The target was the archaeal molybdopterin synthase subunit MoaD.

Target sequence: MEVTVYGPLRAATGGKHVTVDPDDETVRSVLDALVAAFPRAASHLVDDAGDLRPSVRVTVDGERADPDAAVPADAVVAVFPAMRGG

Starting antibody Fv, numbered sequentially along its heavy (H:) and light (L:) chains: VH: EVQLVESGGGLVKPGGSLRLSCAASGFTFSDYYLHWVRQTPEKRLEWVATISGGGGSIYFPDSVKGRFTISRDNAKNSLYLQMNSLRAEDTAVYYCARGSWLWSPASGRNMFVWGQGTTVTVSS VL: DIVMTQTPLSLSVTPGQPASISCKSSQRLQHENKANYLNWYLQKPGQSPQLLIYYASVRRSGVPDRFSGSGSGTDFTLKISRVEAEDVGVYYCMQILQEPLTFGGGTKVEIK

Predicted structure:
């Protein structure tokens, strides 16, 4: 599955476009696979309780998607981390 | 603000029963895998039980299978461990633990949040 | 069952010096997705365990960068680059690849 990452996530993944292999067909599973493959992405996506940071946004084939949304195997996922002045 | 608080520990004789509770707050309870983990007097950690968010998937190690029951009441934000046929080796501090927001079984095993524990002593 | 073996059983470390803890599993912990399904926990005196590292090398948010996890397959290491007083406690590794989930025996870290 192809994932496009933005902002500081690009430094964590080493590039804008990456391929991950999620366990399930959901936004949650895609993000879990992203953190597993690129450990440095974790601080941009989850907080100290392991919860998704509220300002992280995800799109599936260009449409904003909730964490429980389905992600077909051939979908294009984009991940936008929290962008704060710091 | 995510919190887990265990209760129900105590002294019980071998062969007895005890019910532990874990009160949760600060998160959408039904979305998360929850676990019981115990710590023996020797400070060894042992996984005891896992339950999925909806309660449909339940897992135990062989050491407690058939004697312990795990359940949850999502309306009350509460997790339970019913312990029957207790043995001396069940003496431990019992912790409840919550996984990440990720719902897959593998991801739910990353135990980000733990309670303070409740002590169970099984002794004659 | 996957047996988790930690060494050493204890460390006594001068403040500011590094510490290294080994965890070896009886089976490979790498999933087909390439992730290593290993956690590290710290239990400080009088407290419950707290997650430090997951997927062998990912620091939980808020964990200081002096903690690092490494390793793959069956051999894993937790390093503390400069031990501080608040790092005292017992460190446990845990495999999450398959049931039953199993912990290492623990490594006690003390300041001398």
């Amino acid at each position: 599955m192809e994932v496009t990452v933005y902002g500081p996530l690009r430094a964590a993944t080493g590039g804008k476009h990456v391929t991950v292999d999620p366990d399930d067909e959901t936004v949650r599973s895609v993000l879990d696979a992203l953190v597993a493959a690129f450990p440095r992405a974790a601080s941009h996506l989850v907080d100290d309780a392991g919860d998704l940071r509220p300002s992280v946004r995800v799109t599936v084939d260009g449409e904003r998607a909730d964490p429980d949304a389905a992600v077909p195997a051939d979908a294009v996922v984009a991940v936008f981390p929290a962008m704060r002045g710091g | 603000e995510v919190q887990l608080v265990e209760s129900g520990g105590g002294l019980v004789k071998p062969g007895g029963s005890l019910r532990l509770s874990c009160a949760a707050s600060g998160f959408t309870f039904s979305d998360y895998y929850l676990h019981w983990v115990r710590q023996t007097p020797e400070k060894r950690l042992e996984w005891v039980a896992t339950i999925s968010g909806g309660g449909g998937s339940i897992y135990f190690p062989d050491s407690v299978k058939g004697r312990f029951t795990i359940s949850r009441d999502n309306a009350k934000n509460s997790l339970y461990l019913q312990m029957n046929s207790l043995r001396a080796e069940d003496t431990a501090v019992y912790y409840c633990a919550r996984g990440s927001w990720l719902w897959s079984p593998a991801s739910g095993r990353n135990m980000f949040v733990w309670g303070q524990g409740t002590t169970v002593t099984v002794s004659s | 069952d996957i047996v988790m073996t930690q060494t050493p059983l204890s460390l006594s470390v001068t403040p500011g010096q590094p510490a290294s803890i080994s965890c070896k599993s009886s089976q490979r912990l790498q999933h087909e997705n390439k992730a290593n399904y290993l956690n590290w926990y710290l239990q400080k005196p009088g407290q419950s365990p707290q997650l430090l590292i997951y997927y062998a090398s990912v620091r939980r948010s808020g964990v200081p960068d002096r903690f690092s996890g490494s390793g793959s397959g069956t051999d894993f290491t937790l390093k503390i680059s400069r031990v501080e007083a608040e790092d005292v406690g017992v460190y446990y590794c845990m495999q999450i690849l398959q049931e039953p989930l199993t912990f290492g025996g623990g490594t006690k870290v003390e300041i001398k």

All structures and binding effects described here, however plausible, were predicted rather than measured.

The first step, L:Ser57Leu, was predicted to be neutral, and the starting design remained the incumbent. The serine, in CDR-L2, had no steady contact with the target, and the leucine only grazed target Arg40. A hydrophobic side chain apparently had little to offer this charged neighbor.

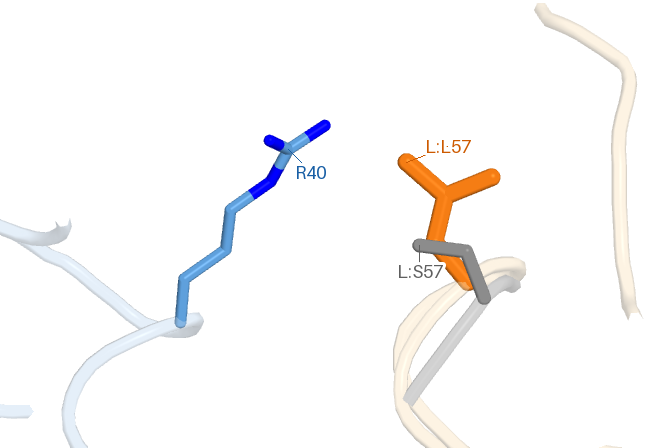
L:Ser57Leu beside target Arg40, with the old binder laid onto the new pose, the old side chain in gray, the new one in orange and the target in blue. Only one of the repeated predictions is pictured each time, with dashes for its possible hydrogen bonds; the text follows the consensus of the predictions, so the two can differ.

With L:Asn33Val, in CDR-L1, predicted affinity rose, and the variant became the incumbent. The asparagine had made no lasting contact, whereas the valine rested against target Ala36. In addition, L:Ala35 gained a main-chain hydrogen bond with Ala36, and H:Leu102 reached target Val46. A small nonpolar side chain suits the methyl group of an alanine, and this pairing may have settled the loop against the target helix.

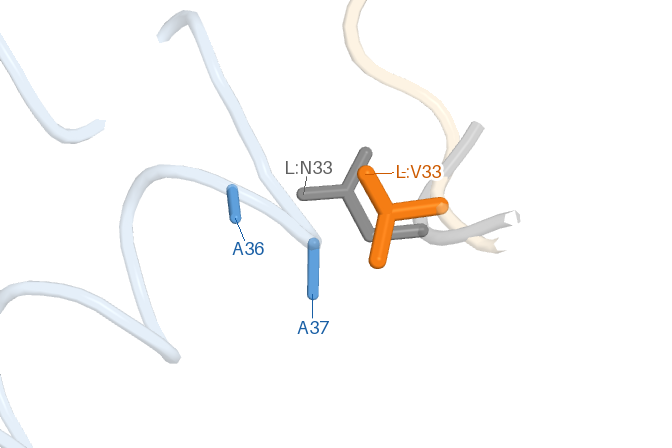
L:Asn33Val near target Ala36 and Ala37, with the old binder laid onto the new pose.

H:Leu102Phe, in CDR-H3, left predicted affinity about the same and was not retained. Leucine and phenylalanine both lay against target Leu31, Asp32, Val35 and Val46. This largely hydrophobic patch seemed to accept either an aliphatic or an aromatic group, and the larger ring found no new partner.

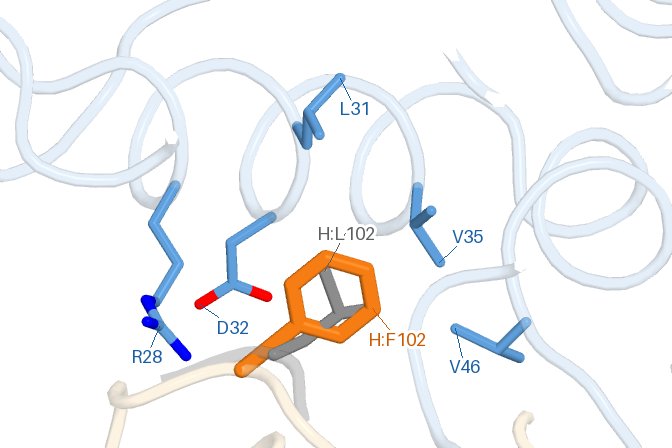
H:Leu102Phe among target Arg28, Leu31, Asp32, Val35 and Val46.

The double edit H:Trp103Ser/L:Ser57Glu was favored by the calculation, and both changes were carried forward. In CDR-H3, the serine still touched target Arg28, as the much larger tryptophan had. In CDR-L2, the glutamate formed a salt bridge with target Arg40 from a previously unengaged position. Charge pairing was a likely source of the gain, consistent with the neutral result for leucine there, but the two edits were not tested separately.

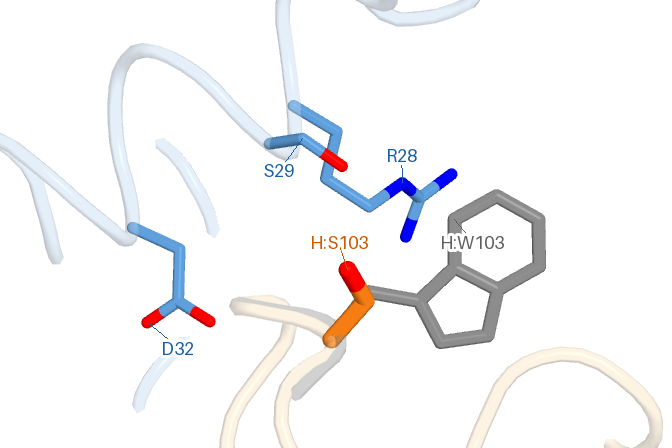
H:Trp103Ser beside target Arg28, Ser29 and Asp32.

The next step, H:Ile58Thr/H:Ala106Leu/L:His31Leu, was predicted to be beneficial, and all three edits entered the incumbent. None of these positions, in CDR-H2, CDR-H3 and CDR-L1 respectively, held a steady target contact before or after. Elsewhere, L:Lys34 gained a main-chain hydrogen bond with target Ala36 and a contact with target Pro39, while H:Ser103 lost touch with target Arg28. An indirect effect on loop conformation was possible, but the contacts did not reveal which edit mattered or why.

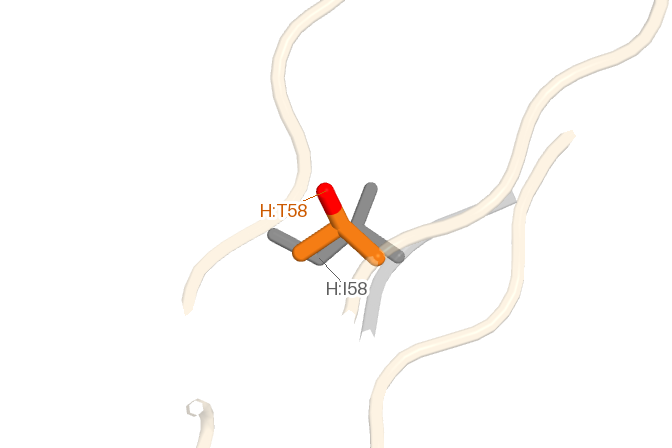
H:Ile58Thr, with no target residue close enough to be drawn.

For H:Tyr32Phe/H:Ser104Ala/L:Glu57Tyr, predicted affinity fell, and the incumbent was kept. Each edit removed a polar interaction. Without its hydroxyl, H:Phe32 in CDR-H1 lost the hydrogen bond to target Asp51; H:Ala104 in CDR-H3 touched target Asp32 but no longer bonded to it; and L:Tyr57 lay against target Arg40 without a salt bridge. The hydrogen bond from H:Ser107 to Asp32 and some packing also disappeared, although H:Ser103 gained a backbone hydrogen bond to Asp32 and H:Val2 reached target Ala49. The charged target residues probably needed their polar partners, though the cost could not be assigned to one edit.

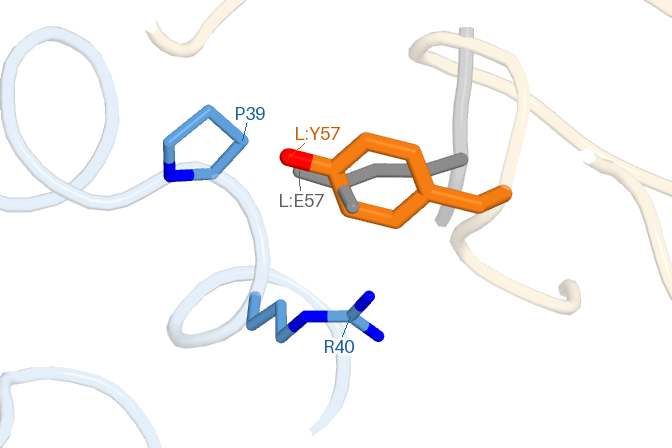
L:Glu57Tyr next to target Pro39 and Arg40.

H:Leu102Gln/L:Val33Phe/L:Tyr54Phe was disfavored by the calculation and set aside. The glutamine kept only the contact with target Asp32, giving up the hydrophobic Leu31, Val35 and Val46. L:Phe33 merely brushed target Ala37 instead of resting on Ala36, and L:Lys34 lost its hold on target Ala36 and Pro39. The framework residue L:Phe54 preserved the tyrosine's contact with target Ala42. The contacts therefore suggested a polarity mismatch in CDR-H3 and excess bulk in CDR-L1, without isolating either.

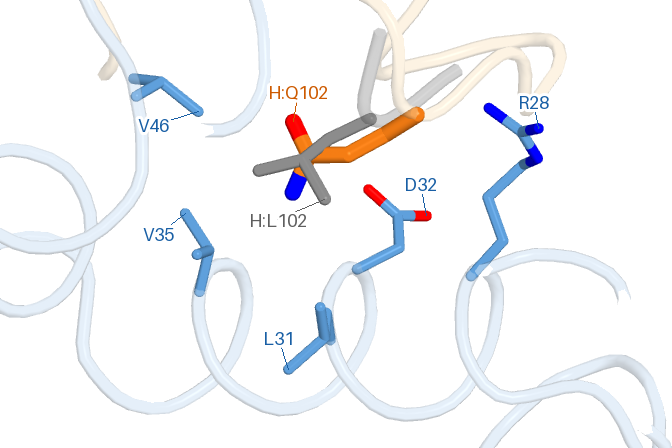
H:Leu102Gln among target Arg28, Leu31, Asp32, Val35 and Val46.

H:Ser100Ala/L:Tyr55Gly/L:Ser61Tyr was predicted to be strongly deleterious and was not adopted. In CDR-H3, the alanine retained only a marginal contact with target Gly50. In CDR-L2, the glycine removed a ring that had covered target Val35 and Pro39, while L:Tyr61 touched target Asp47, Asp48 and Arg53 but lacked the serine's hydrogen bond to Arg53. H:Leu102 also lost target Val46, and CDR-L1 loosened from target Ala36. Lost nonpolar burial and lost hydrogen bonding may both have contributed.

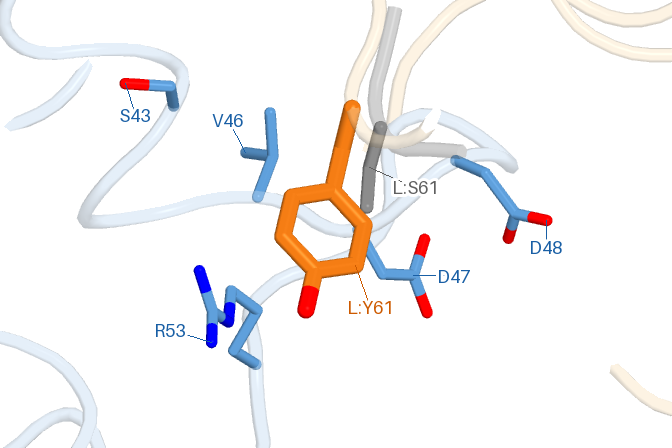
L:Ser61Tyr with target Ser43, Val46, Asp47, Asp48 and Arg53.

After H:Leu102Asn/L:Tyr37Trp/L:Glu57Asp, predicted affinity fell sharply, leaving the incumbent in place. The asparagine formed a hydrogen bond with target Asp32 but, like glutamine before it, abandoned Leu31, Val35 and Val46. L:Trp37, in CDR-L1, made fuller contact with target Ala36 than the tyrosine had, although L:Lys34 lost its main-chain bond to that residue. L:Asp57 maintained the salt bridge with target Arg40. Uncovering the hydrophobic patch was a plausible cause, but the other two edits could have shared in the loss.

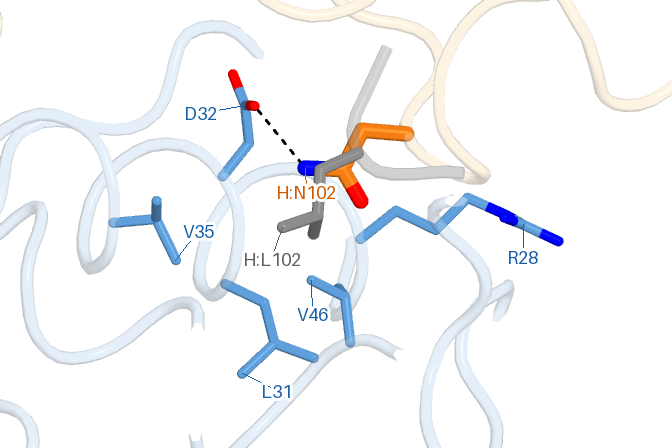
H:Leu102Asn among target Arg28, Leu31, Asp32, Val35 and Val46.

The pair L:Ala35Met/L:Ser61Tyr was strongly disfavored by the calculation and was discarded. In CDR-L1, the methionine touched target Ala36 and Pro39 but lost the alanine's main-chain hydrogen bond with Ala36, and the neighboring L:Val33 and L:Lys34 lost their contacts too. L:Tyr61 again replaced the hydrogen bond to target Arg53 with simple packing. The longer methionine may have pushed its loop off the helix, although this step did not separate the two effects.

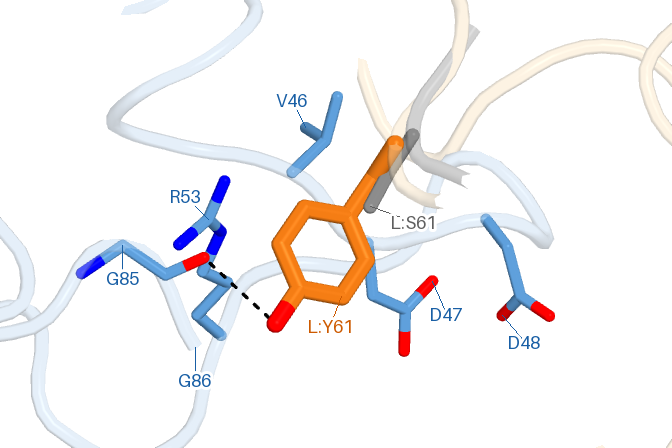
L:Ser61Tyr with target Val46, Asp47, Asp48, Arg53, Gly85 and Gly86.

The single edit H:Arg98Val was predicted to be deleterious, so the arginine stayed. From the base of CDR-H3, it had formed a salt bridge with target Asp51 and a hydrogen bond to the backbone of target Ala49. Valine, short and uncharged, could supply neither and had no steady target contact. A new contact between H:Val2 and Ala49 evidently did not compensate.

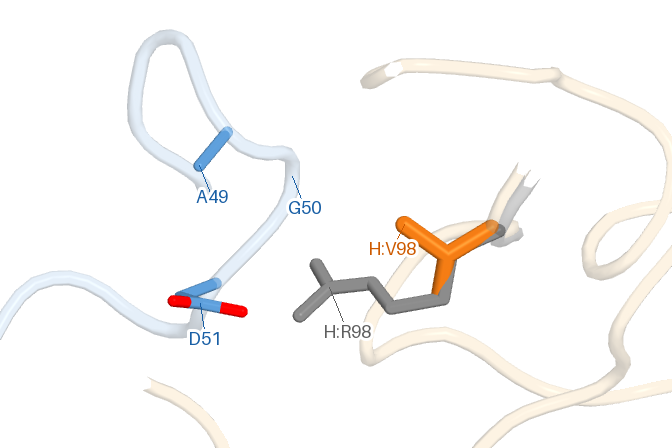
H:Arg98Val near target Ala49, Gly50 and Asp51.

With L:Ala35Leu, predicted affinity fell steeply, and the incumbent was unchanged. Like methionine, the leucine reached target Pro39 and still touched Ala36, but the main-chain bond to Ala36 was lost, together with the contacts of L:Val33 and L:Lys34. Here the edit stood alone, so a larger residue at this position was sufficient for a large predicted loss. The small alanine probably let the loop approach closely enough for its backbone to bond with the target's.

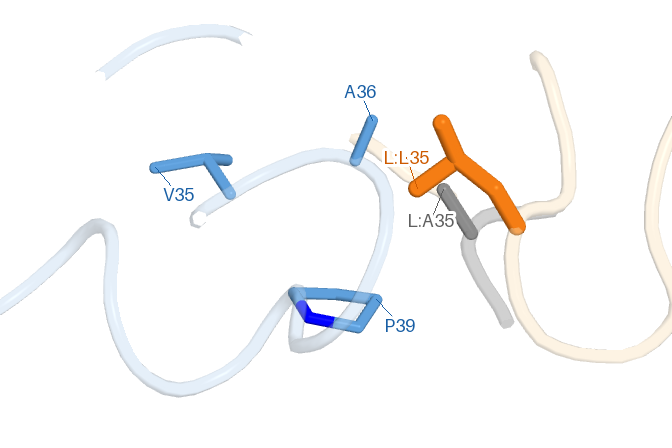
L:Ala35Leu beside target Val35, Ala36 and Pro39.

L:Val58Trp, in CDR-L2, was heavily disfavored by the calculation and was dropped. The tryptophan kept the valine's contact with target Pro39 and added one with Arg40. However, L:Val33 separated from target Ala36, and L:Lys34 lost both its main-chain bond to Ala36 and its contact with Pro39. The bulky indole seemed to gain local contact at the expense of the fit of CDR-L1.

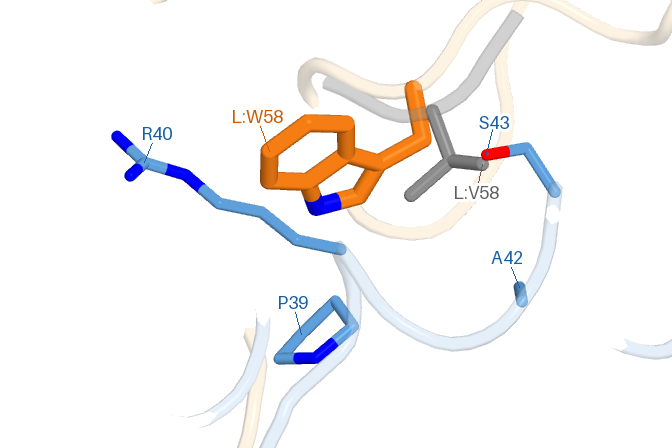
L:Val58Trp among target Pro39, Arg40, Ala42 and Ser43.

H:Arg98Tyr/H:Phe112Arg/L:Val58Ala was predicted to be highly deleterious and was not carried forward. In the incumbent, H:Arg98 bonded to target Ala49 and Asp51, H:Phe112 in CDR-H3 lay over target Ala49 and Gly50, and L:Val58 touched target Pro39. The variant could not be placed reliably on the target, so its new contacts were unknown and offered no explanation.

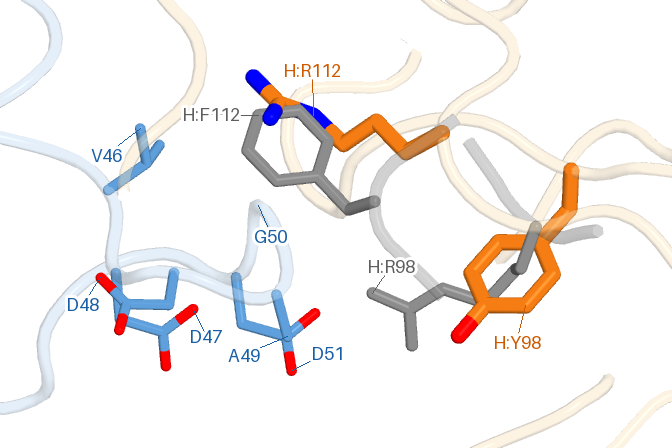
H:Phe112Arg and H:Arg98Tyr with target Val46, Asp47, Asp48, Ala49, Gly50 and Asp51.

The framework edit L:Tyr54Asn brought a large fall in predicted affinity, and the tyrosine was retained. Its ring had rested on target Ala42, whereas the shorter, polar asparagine made no stable contact. L:Ser61 also lost its packing against target Asp47 and Asp48, as did H:Ser100 against target Gly50, while H:Ser104 gained a backbone hydrogen bond to target Asp32. Since phenylalanine had preserved the Ala42 contact, the ring probably mattered more than the hydroxyl and may have supported the adjacent loops.

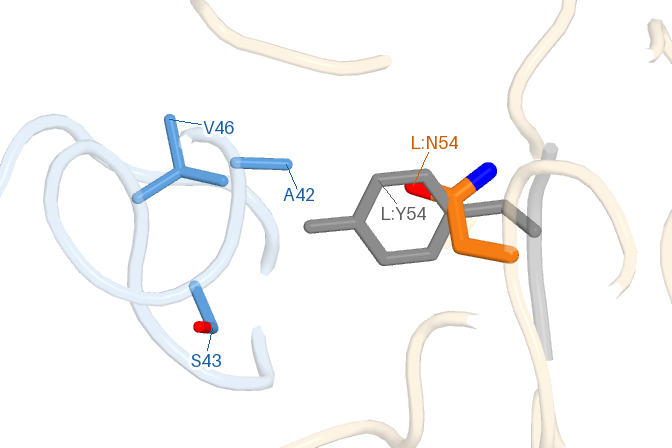
L:Tyr54Asn near target Ala42, Ser43 and Val46.

L:Lys34Asn, in CDR-L1, was predicted to be neutral and did not displace the incumbent. The asparagine kept the main-chain bond with target Ala36 and the contact with Pro39, and added a hydrogen bond to the backbone of target Ala37. That bond may only have repaid the cost of removing water from the polar groups. The position appeared to contribute mainly through its backbone.

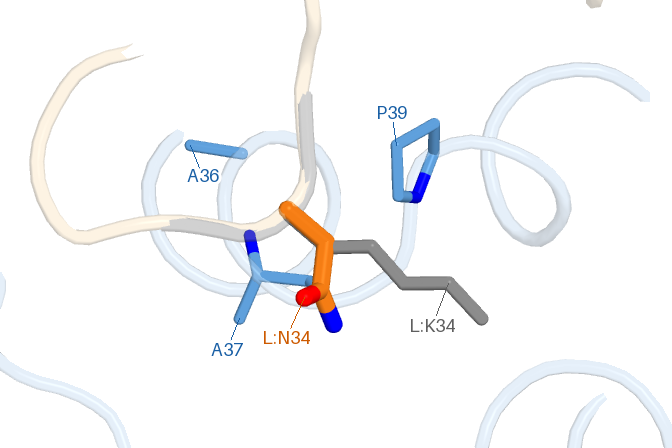
L:Lys34Asn beside target Ala36, Ala37 and Pro39.

The best design overall was the incumbent established at the fifth step, carrying H:Ile58Thr/H:Trp103Ser/H:Ala106Leu/L:His31Leu/L:Asn33Val/L:Ser57Glu. Its predicted affinity was far higher than that of the starting design, and its interface was modelled with confidence.

Final sequence: VH: EVQLVESGGGLVKPGGSLRLSCAASGFTFSDYYLHWVRQTPEKRLEWVATISGGGGSTYFPDSVKGRFTISRDNAKNSLYLQMNSLRAEDTAVYYCARGSWLSSPLSGRNMFVWGQGTTVTVSS VL: DIVMTQTPLSLSVTPGQPASISCKSSQRLQLEVKANYLNWYLQKPGQSPQLLIYYAEVRRSGVPDRFSGSGSGTDFTLKISRVEAEDVGVYYCMQILQEPLTFGGGTKVEIK

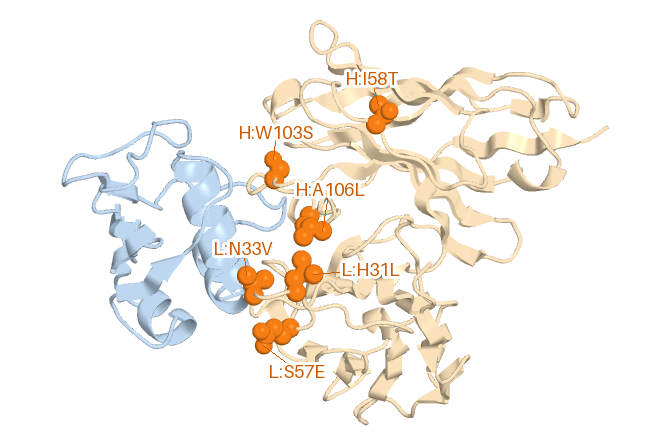
The whole final complex, with the target in pale blue, the binder in pale orange and the side chains that differ from the start as orange spheres.

Taken together, the predictions favored a hydrophobic CDR-H3 center surrounded by polar partners for the target's charges. Leucine or phenylalanine at H:102 covered target Leu31, Val35 and Val46. Target Asp51 was met by H:Arg98 and H:Tyr32, Asp32 by H:Ser104 and H:Ser107, Arg40 by L:Glu57 and Arg53 by L:Ser61; of these interactions, only those of H:Arg98 were removed by a single edit. H:Trp101, lying against target Arg28, Leu31, Asp51, Leu52 and Pro67, was never varied, nor were H:Asp31 and L:Arg60, which bonded to target Arg28 and Asp48 respectively.

On the light chain, the calculation preferred compact nonpolar residues against target Ala36 and Pro39, namely L:Val33, L:Ala35 and L:Val58, with either lysine or asparagine at L:34. It also favored keeping the aromatic ring of L:Tyr54 and, less certainly, that of L:Tyr55. The predictions argued against removing the partners of charged target residues and, from combined edits only, against polar amides at H:102. They weighed especially heavily against bulk at L:35 or L:58, where added side-chain contact came with the loss of main-chain hydrogen bonding to target Ala36.